User: The binder covers a surface of strands, loops and helices in the C-terminal part of a response regulator from Gemmatimonas sp.

The target sequence is MSPEPNALRILLVDDEPAVARAVSRLLISLGHEVTVEHDPQAAEARIRRDPHAFDLLFTDQTMPGMTGDALARAALASRPDLIVVLCSGYSEHYQLDDAARDGVRAFVTKPIDRAALRELLATFV

The starting minibinder is MEIVKSLKFKKKKDYLELLIESDKGPRIQKLDKGDRSIFQIPLKDGYTLTIEVSKNMTFLIIIR

Predicted structure:
């Protein structure tokens, strides 16, 4: 199967299966290839094992066991040019420490606006 | 140009307050409500931090 032109290979990480399914469908509708992981430790291990399997990590911020920014930092240690997008519910605080900022290209609030996401992802192709 | 450490958002009735914590110290920026408001901060590493606020108060924070 050939991807669409400008398709990204996205690893989607969200511990809530219904949310992951909805976001996956949205990303697929925008023309991207999506692999879903519900466990951030499993996602980290997948990236460490095959650092070039994905173009973009799309991860929720709040997850049991490992936050999205911690996952991003670990993934970027294995693949420094990985594109990372953090997704969160409404939040009053965003930490942009040097390690996360160096690799995290966007923070997206829920609910995810399809048009905004389309424009954002287009900047990476 | 600056090194931005954190962003904090507070909703007010008619605007958003954005507290920016950076190597230049803290400051507050007011963002108009509910429209495609765009605010940009040039960063020392050559990137630009862009904050887009939608009319329903969702945020997109981009570093490019």
């Amino acid at each position: 199967m050939s991807p669409e032109p400008n398709a990204l290979r996205i690893l989607l990480v969200d511990d809530e299966p219904a949310v992951a399914r909805a976001v996956s469908r949205l990303l697929i509708s925008l023309g991207h290839e999506v692999t879903v992981e519900h466990d951030p430790q499993a996602a980290e291990a997948r990236i460490r094992r095959d650092p070039h399997a994905f173009d973009l990590l799309f991860t929720d911020q709040t997850m049991p066991g490992m936050t999205g920014d911690a996952l991003a930092r670990a993934a970027l240690a294995s693949r420094p040019d990985l594109i990372v997008v953090l997704c969160s519910g409404y939040s009053e605080h965003y930490q942009l420490d040097d390690a996360a900022r160096d690799g995290v290209r966007a923070f997206v609030t829920k609910p995810i606006d399809r048009a905004a996401l389309r424009e954002l992802l287009a900047t990476f192709v | 140009m600056e090194i931005v450490k954190s962003l904090k958002f507070k909703k007010k009735k008619d605007y958003l307050e954005l507290l920016i914590e950076s190597d230049k110290g803290p400051r507050i920026q007011k963002l108009d409500k509910g429209d495609r408001s765009i605010f940009q901060i040039p960063l020392k590493d050559g990137y630009t931090l862009t904050i887009e606020v939608s009319k329903n108060m969702t945020f997109l924070i981009i570093i490019r």

What holds them together?

Advisor: Binder strands 1 and 6 form backbone hydrogen bonds with the target, around Y94 and F107 respectively. Below, residues numbered 90 and above are the target's, and lower numbers the binder's. All structures and binding effects are computed estimates, untested by experiment. Each step is compared with the parent sequence, the best so far.

User: What is your verdict on L to I at position 49 with I to E at 61? L49 grazes target L96, and I61 rests against Y94 and F107.

Advisor: Unfavourable; predicted binding goes down. No reliable pose emerges, possibly because glutamate brings charge into an aromatic patch.

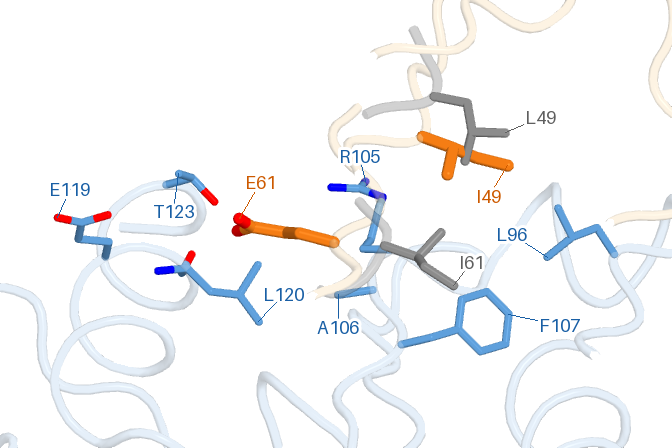
The substitutions at 49 and 61, overlaid on the parent pose near target L96 and F107, with old side chains gray, new ones orange and target residues blue. Each close-up shows one of several predicted models, with close polar atoms joined by dashes; the discussion ignores those that don't recur across predictions.

User: If I introduce K to E at 8 and F to E at 59, does binding go down? K8 skims target E92 and H93, while F59 contacts Y90 and T109.

Advisor: Yes, it is predicted to drop, and the pose becomes uncertain. Losing a nonpolar contact or adding acid near E92 could be responsible.

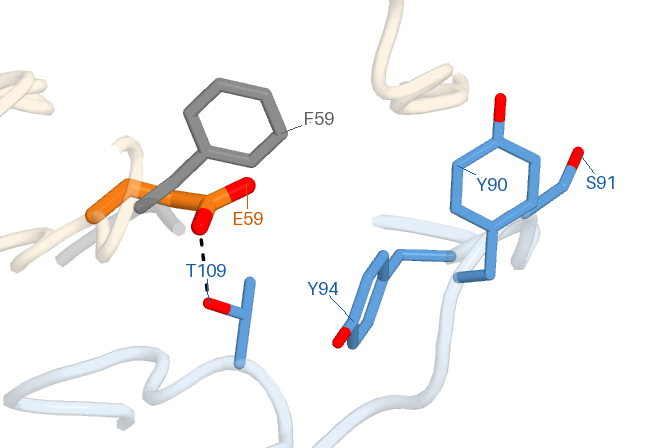
F to E at 59, with target Y90 and T109.

User: Would skipping K to M at 5, K to R at 8, F to V at 9 and I to M at 63 mean missing a better binder? The backbones of 5, 9 and 63 bond to target L96, E92 and R105; F9 also meets Y94, and K8 brushes E92 and H93.

Advisor: No, modelled binding declines. Without a dependable pose, the cause stays unresolved.

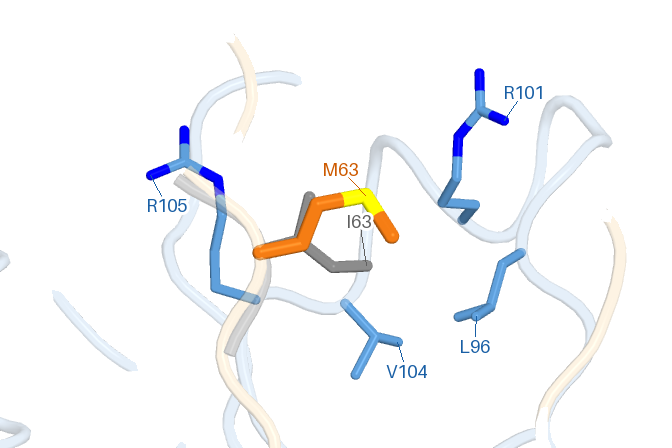
I to M at 63, with target V104 and R105.

User: Would I to V at both 61 and 63 be worth keeping? Their backbones pair with target F107 and R105, and I61 lies against Y94 and F107.

Advisor: No, computed binding declines, with no convincing pose. Valine suits strands, but shortening both side chains may sacrifice too much nonpolar surface.

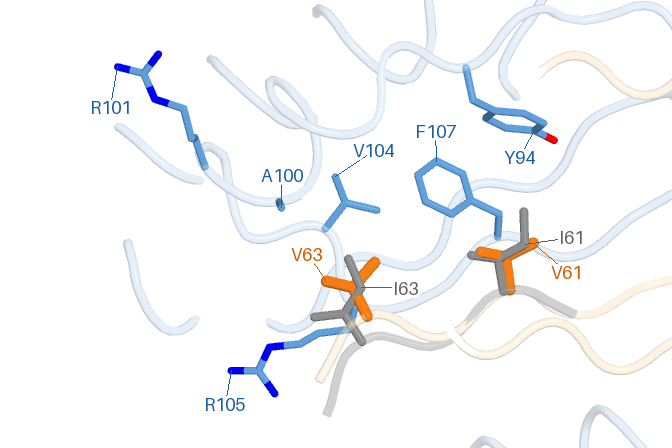
I to V at 61 and 63, with target Y94, R105 and F107.

User: How do you rate V to G at 4, K to R at 8, F to Y at 59 and I to W at 61? V4 touches target L96, K8 skims E92 and H93, F59 meets Y90 and T109, and I61 meets Y94 and F107.

Advisor: Unfavourably; predicted binding falls. The binder cannot be placed reliably. Larger rings might crowd strand 6, though nothing isolates them.

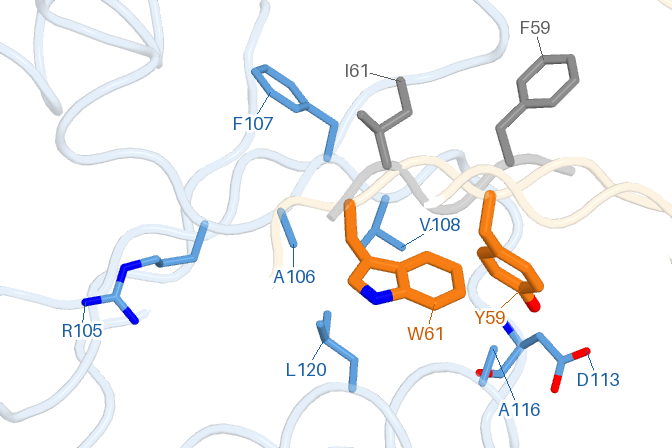
The substitutions at 59 and 61, overlaid on the parent pose near target F107 and V108.

User: Does binding fall with K to E at 5 and F to S at 9? Their backbones bond to target L96 and E92, and F9 leans on Y94.

Advisor: Yes, in the model, and the pose is unresolved. Serine may be too small and polar to cover Y94.

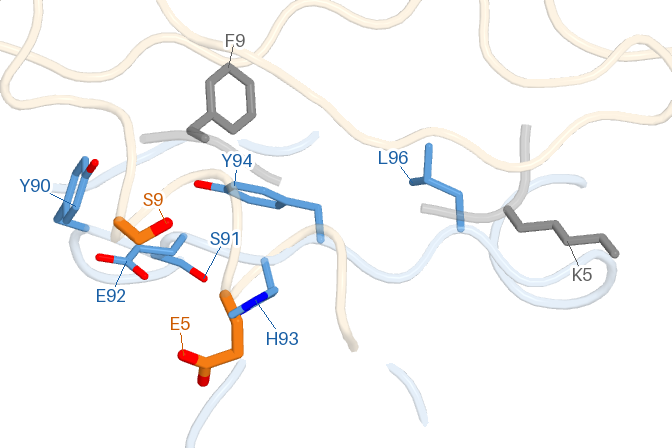
The substitutions at 5 and 9, overlaid on the parent pose near target Y94 and L96.

User: Would I miss a better binder by omitting K to E at 5 with S to G at 6? K5 pairs with target L96, and S6 contacts Q95.

Advisor: No, predicted binding is about the same. The binder shifts: both new residues only brush D97, while N56 and T58 gain hydrogen bonds to D113 and P111. Since E5 is tolerated here, S9 looks the likelier problem in the previous step.

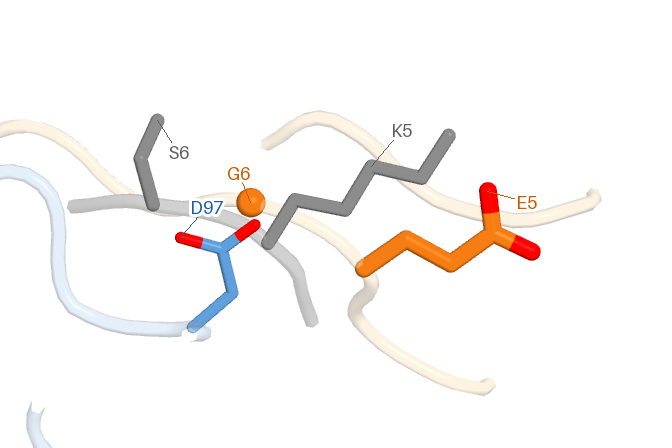
The substitutions at 5 and 6 near target D97, with the old binder overlaid on the new pose.

User: Are V to A at 4 and R to Q at 64 worth adopting? V4 sits against target L96; R64 has no stable contact.

Advisor: Not especially; computed binding barely changes. A4 grazes L96 and D97, and Q64 stays free. Binder L43 now reaches L96 and Y47 reaches A100, perhaps compensating.

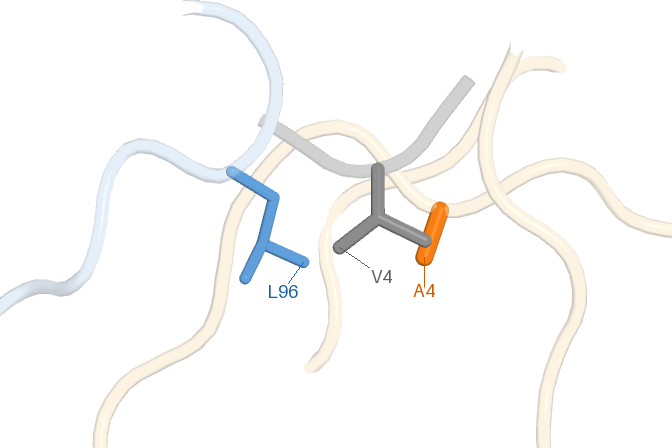
V to A at 4 near target L96, with the old binder overlaid on the new pose.

User: What about S to K at 37, T to S at 58, F to V at 59 and L to V at 60? S37 has no lasting contact, T58 touches target P111, F59 meets Y90 and T109, and L60 meets L120.

Advisor: Very favourable; predicted binding rises greatly, making this the parent sequence. S58 hydrogen-bonds to the P111 backbone, V59 keeps its bonds to T109, V60 retains L120, and K37 stays free. Binder F9 gains Y90, while L43 and Y47 gain L96 and A100. Smaller side chains may let strand 6 seat better, but no single substitution earns the credit.

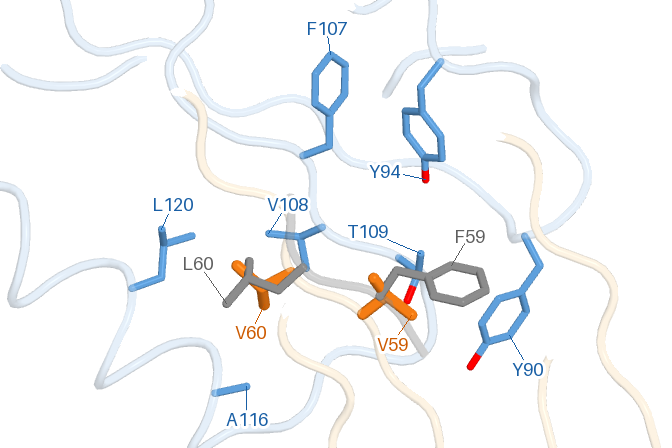
F to V at 59 and L to V at 60, with target Y90, T109 and L120.

User: If I introduce L to M at 7 and F to R at 9, does binding drop? L7 contacts target Y94 and L96, and F9 contacts Y90 and Y94.

Advisor: Yes, sharply in the prediction, leaving no trustworthy pose. Charged arginine may fit poorly against the tyrosines, though methionine could contribute.

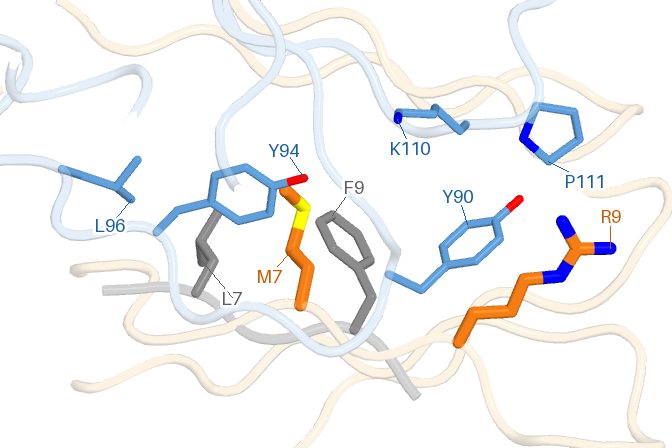
The substitutions at 7 and 9, overlaid on the parent pose near target Y90, Y94 and L96.

User: Would dropping M to N at 57 with S to V at 58 cost me a better binder? M57 has a backbone hydrogen bond to target Y90, and S58 bonds to P111.

Advisor: No, modelled binding declines. N57 merely skims T109, and V58 lies against A116. Binder N56 gains a bond to D113 as S54 loses that contact. The lost bonds at 57 and 58 may explain the decline; valine lacks serine's hydroxyl.

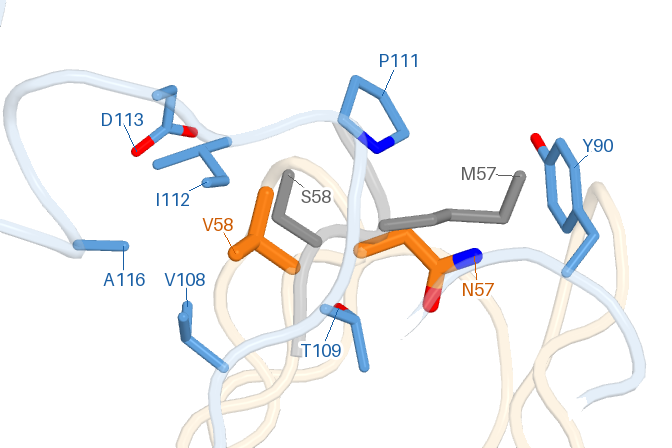
The substitutions at 57 and 58, with target Y90, P111 and A116.

User: Would V to A at 4 with S to A at 54 be worth keeping? V4 now only grazes target L96, and S54 touches D113.

Advisor: Yes, predicted binding improves, and this becomes the parent sequence. A4 brushes L96 and D97, A54 keeps D113, and V60 gains A116. The earlier neutral step with A4 points tentatively to A54, although the contacts offer little explanation.

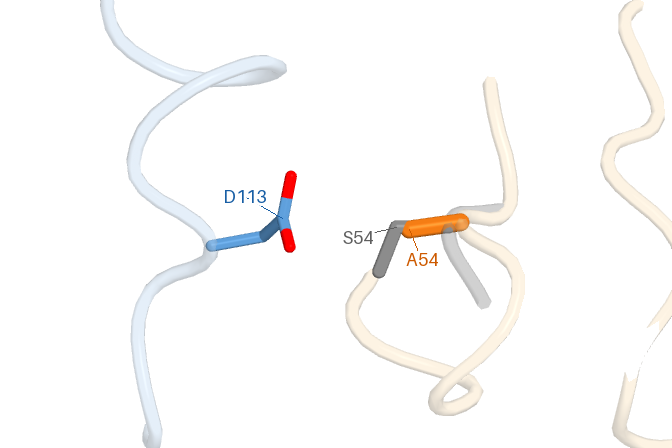
S to A at 54, with target D113.

User: What is the verdict on F to L at 9, S to D at 58, I to V at 63 and R to G at 64? F9 meets target Y90 and Y94; S58 meets Y90, P111 and D113; I63 meets A99, A100, R105 and F107; R64 grazes T123.

Advisor: Very unfavourable; computed binding falls steeply, with no credible pose. Repulsion between D58 and target D113 is one possibility, and lost packing at 63 another.

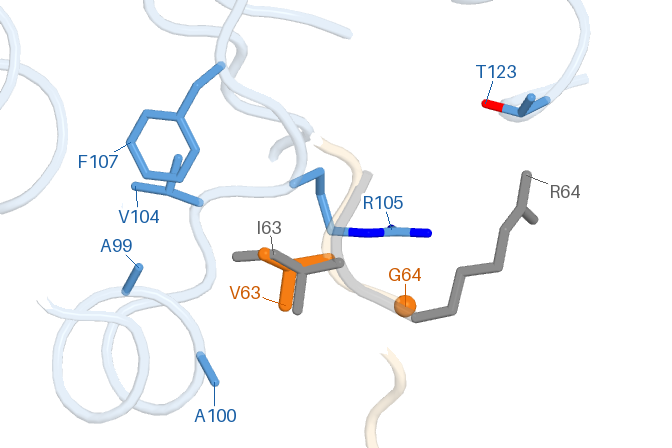
The substitutions at 63 and 64, with target A100, F107 and T123.

User: Does binding go down with F to I at 9 and V to E at 59? F9 lies against target Y90 and Y94, and V59 against T109.

Advisor: Yes, it is predicted to plunge, and no pose is dependable. Both steps with E59 have lost the pose, suggesting that charge suits this position poorly.

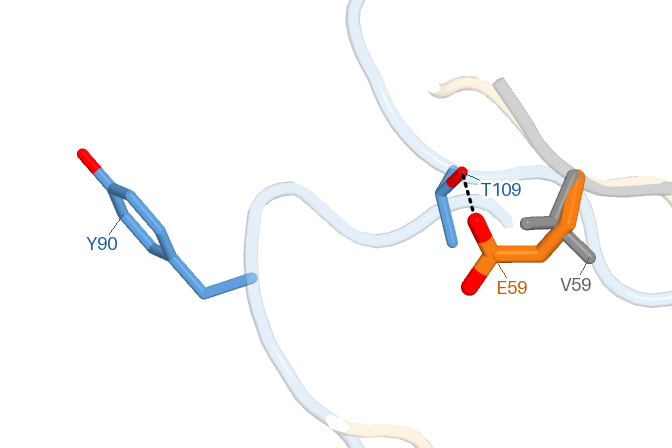
V to E at 59, with target Y90 and T109.

User: Would skipping K to H at 11 with E to G at 52 mean missing an improvement? K11 rests on target Y90, and E52 sits near the like-charged E119.

Advisor: No, predicted binding declines. H11 hardly reaches Y90, binder L16 and M57 lose it too, and G52 has no stable contact. Uncovering Y90, or loosening the strand with glycine, may outweigh any relief from repulsion.

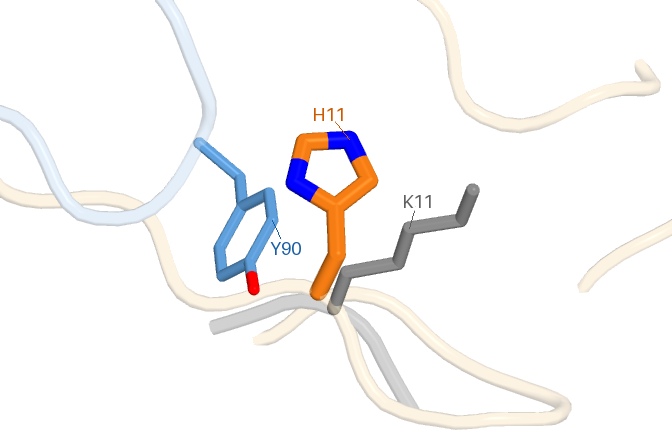
K to H at 11, with target Y90.

User: Are E to D at 52 and I to V at 61 worth adopting? E52 is near target E119, and I61 contacts Y94 and F107.

Advisor: Not especially; modelled binding barely changes. D52 still puts acid near E119. V61 keeps F107 but loses Y94, perhaps offset by a new hydrogen bond from binder S6 to H93.

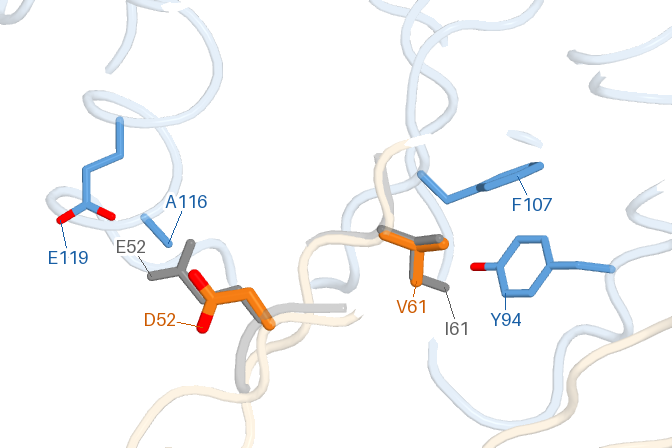
The substitutions at 52 and 61, with target Y94, F107 and E119.

User: How do you rate F to I at 9 with E to I at 52? F9 contacts target Y90 and Y94, and E52 lies near E119.

Advisor: Favourably; predicted binding goes up, so both are kept. I9 holds both tyrosines, and I52 lightly contacts A116 and E119. Binder S6 bonds to H93, while L7 loses L96 and K8 loses H93. Removing repulsion with a strand-friendly residue plausibly helps, though neither substitution is isolated. Tolerance of I9 also points to E59 in their earlier pairing.

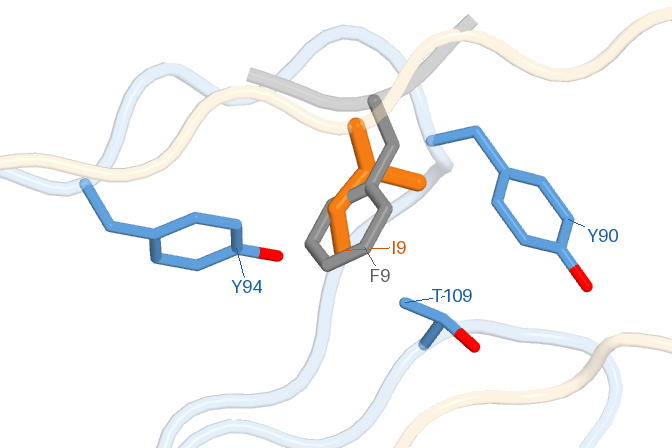
F to I at 9, with target Y90 and Y94.

User: Which design is best overall, and what does this target want?

Advisor: That last variant, with a confidently modelled interface and far better predicted binding than the start: MEIAKSLKIKKKKDYLELLIESDKGPRIQKLDKGDRKIFQIPLKDGYTLTIIVAKNMSVVIIIR

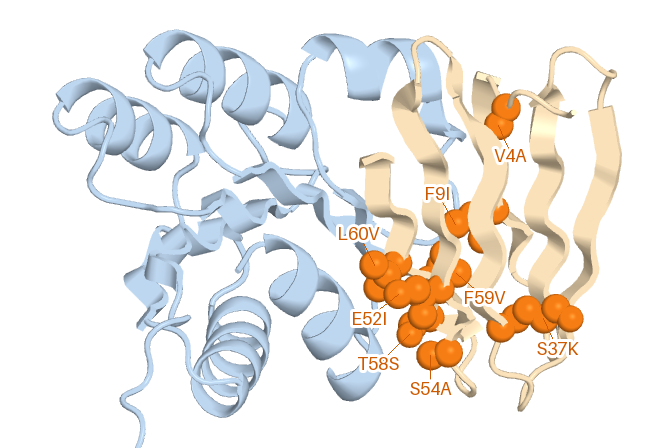
The final complex, with the target pale blue, the binder pale orange and changed side chains as orange spheres.

The predictions favor backbone pairing from binder 5 and 7 to target L96 and Y94, and from 59, 61 and 63 to T109, F107 and R105. They favor isoleucine or phenylalanine at 9 against Y90 and Y94, lysine at 11 over Y90, and small residues at 54 and 58. Strand 6 does best with valines at 59 and 60 and isoleucines at 61 to 63, covering the region around F107, A100 and L120. Near target E119, they favor isoleucine at 52 over an acid.

They argue against acids at 58, 59 and 61, polar residues at 9, and larger rings on strand 6, although each warning rests on substitutions made in combination.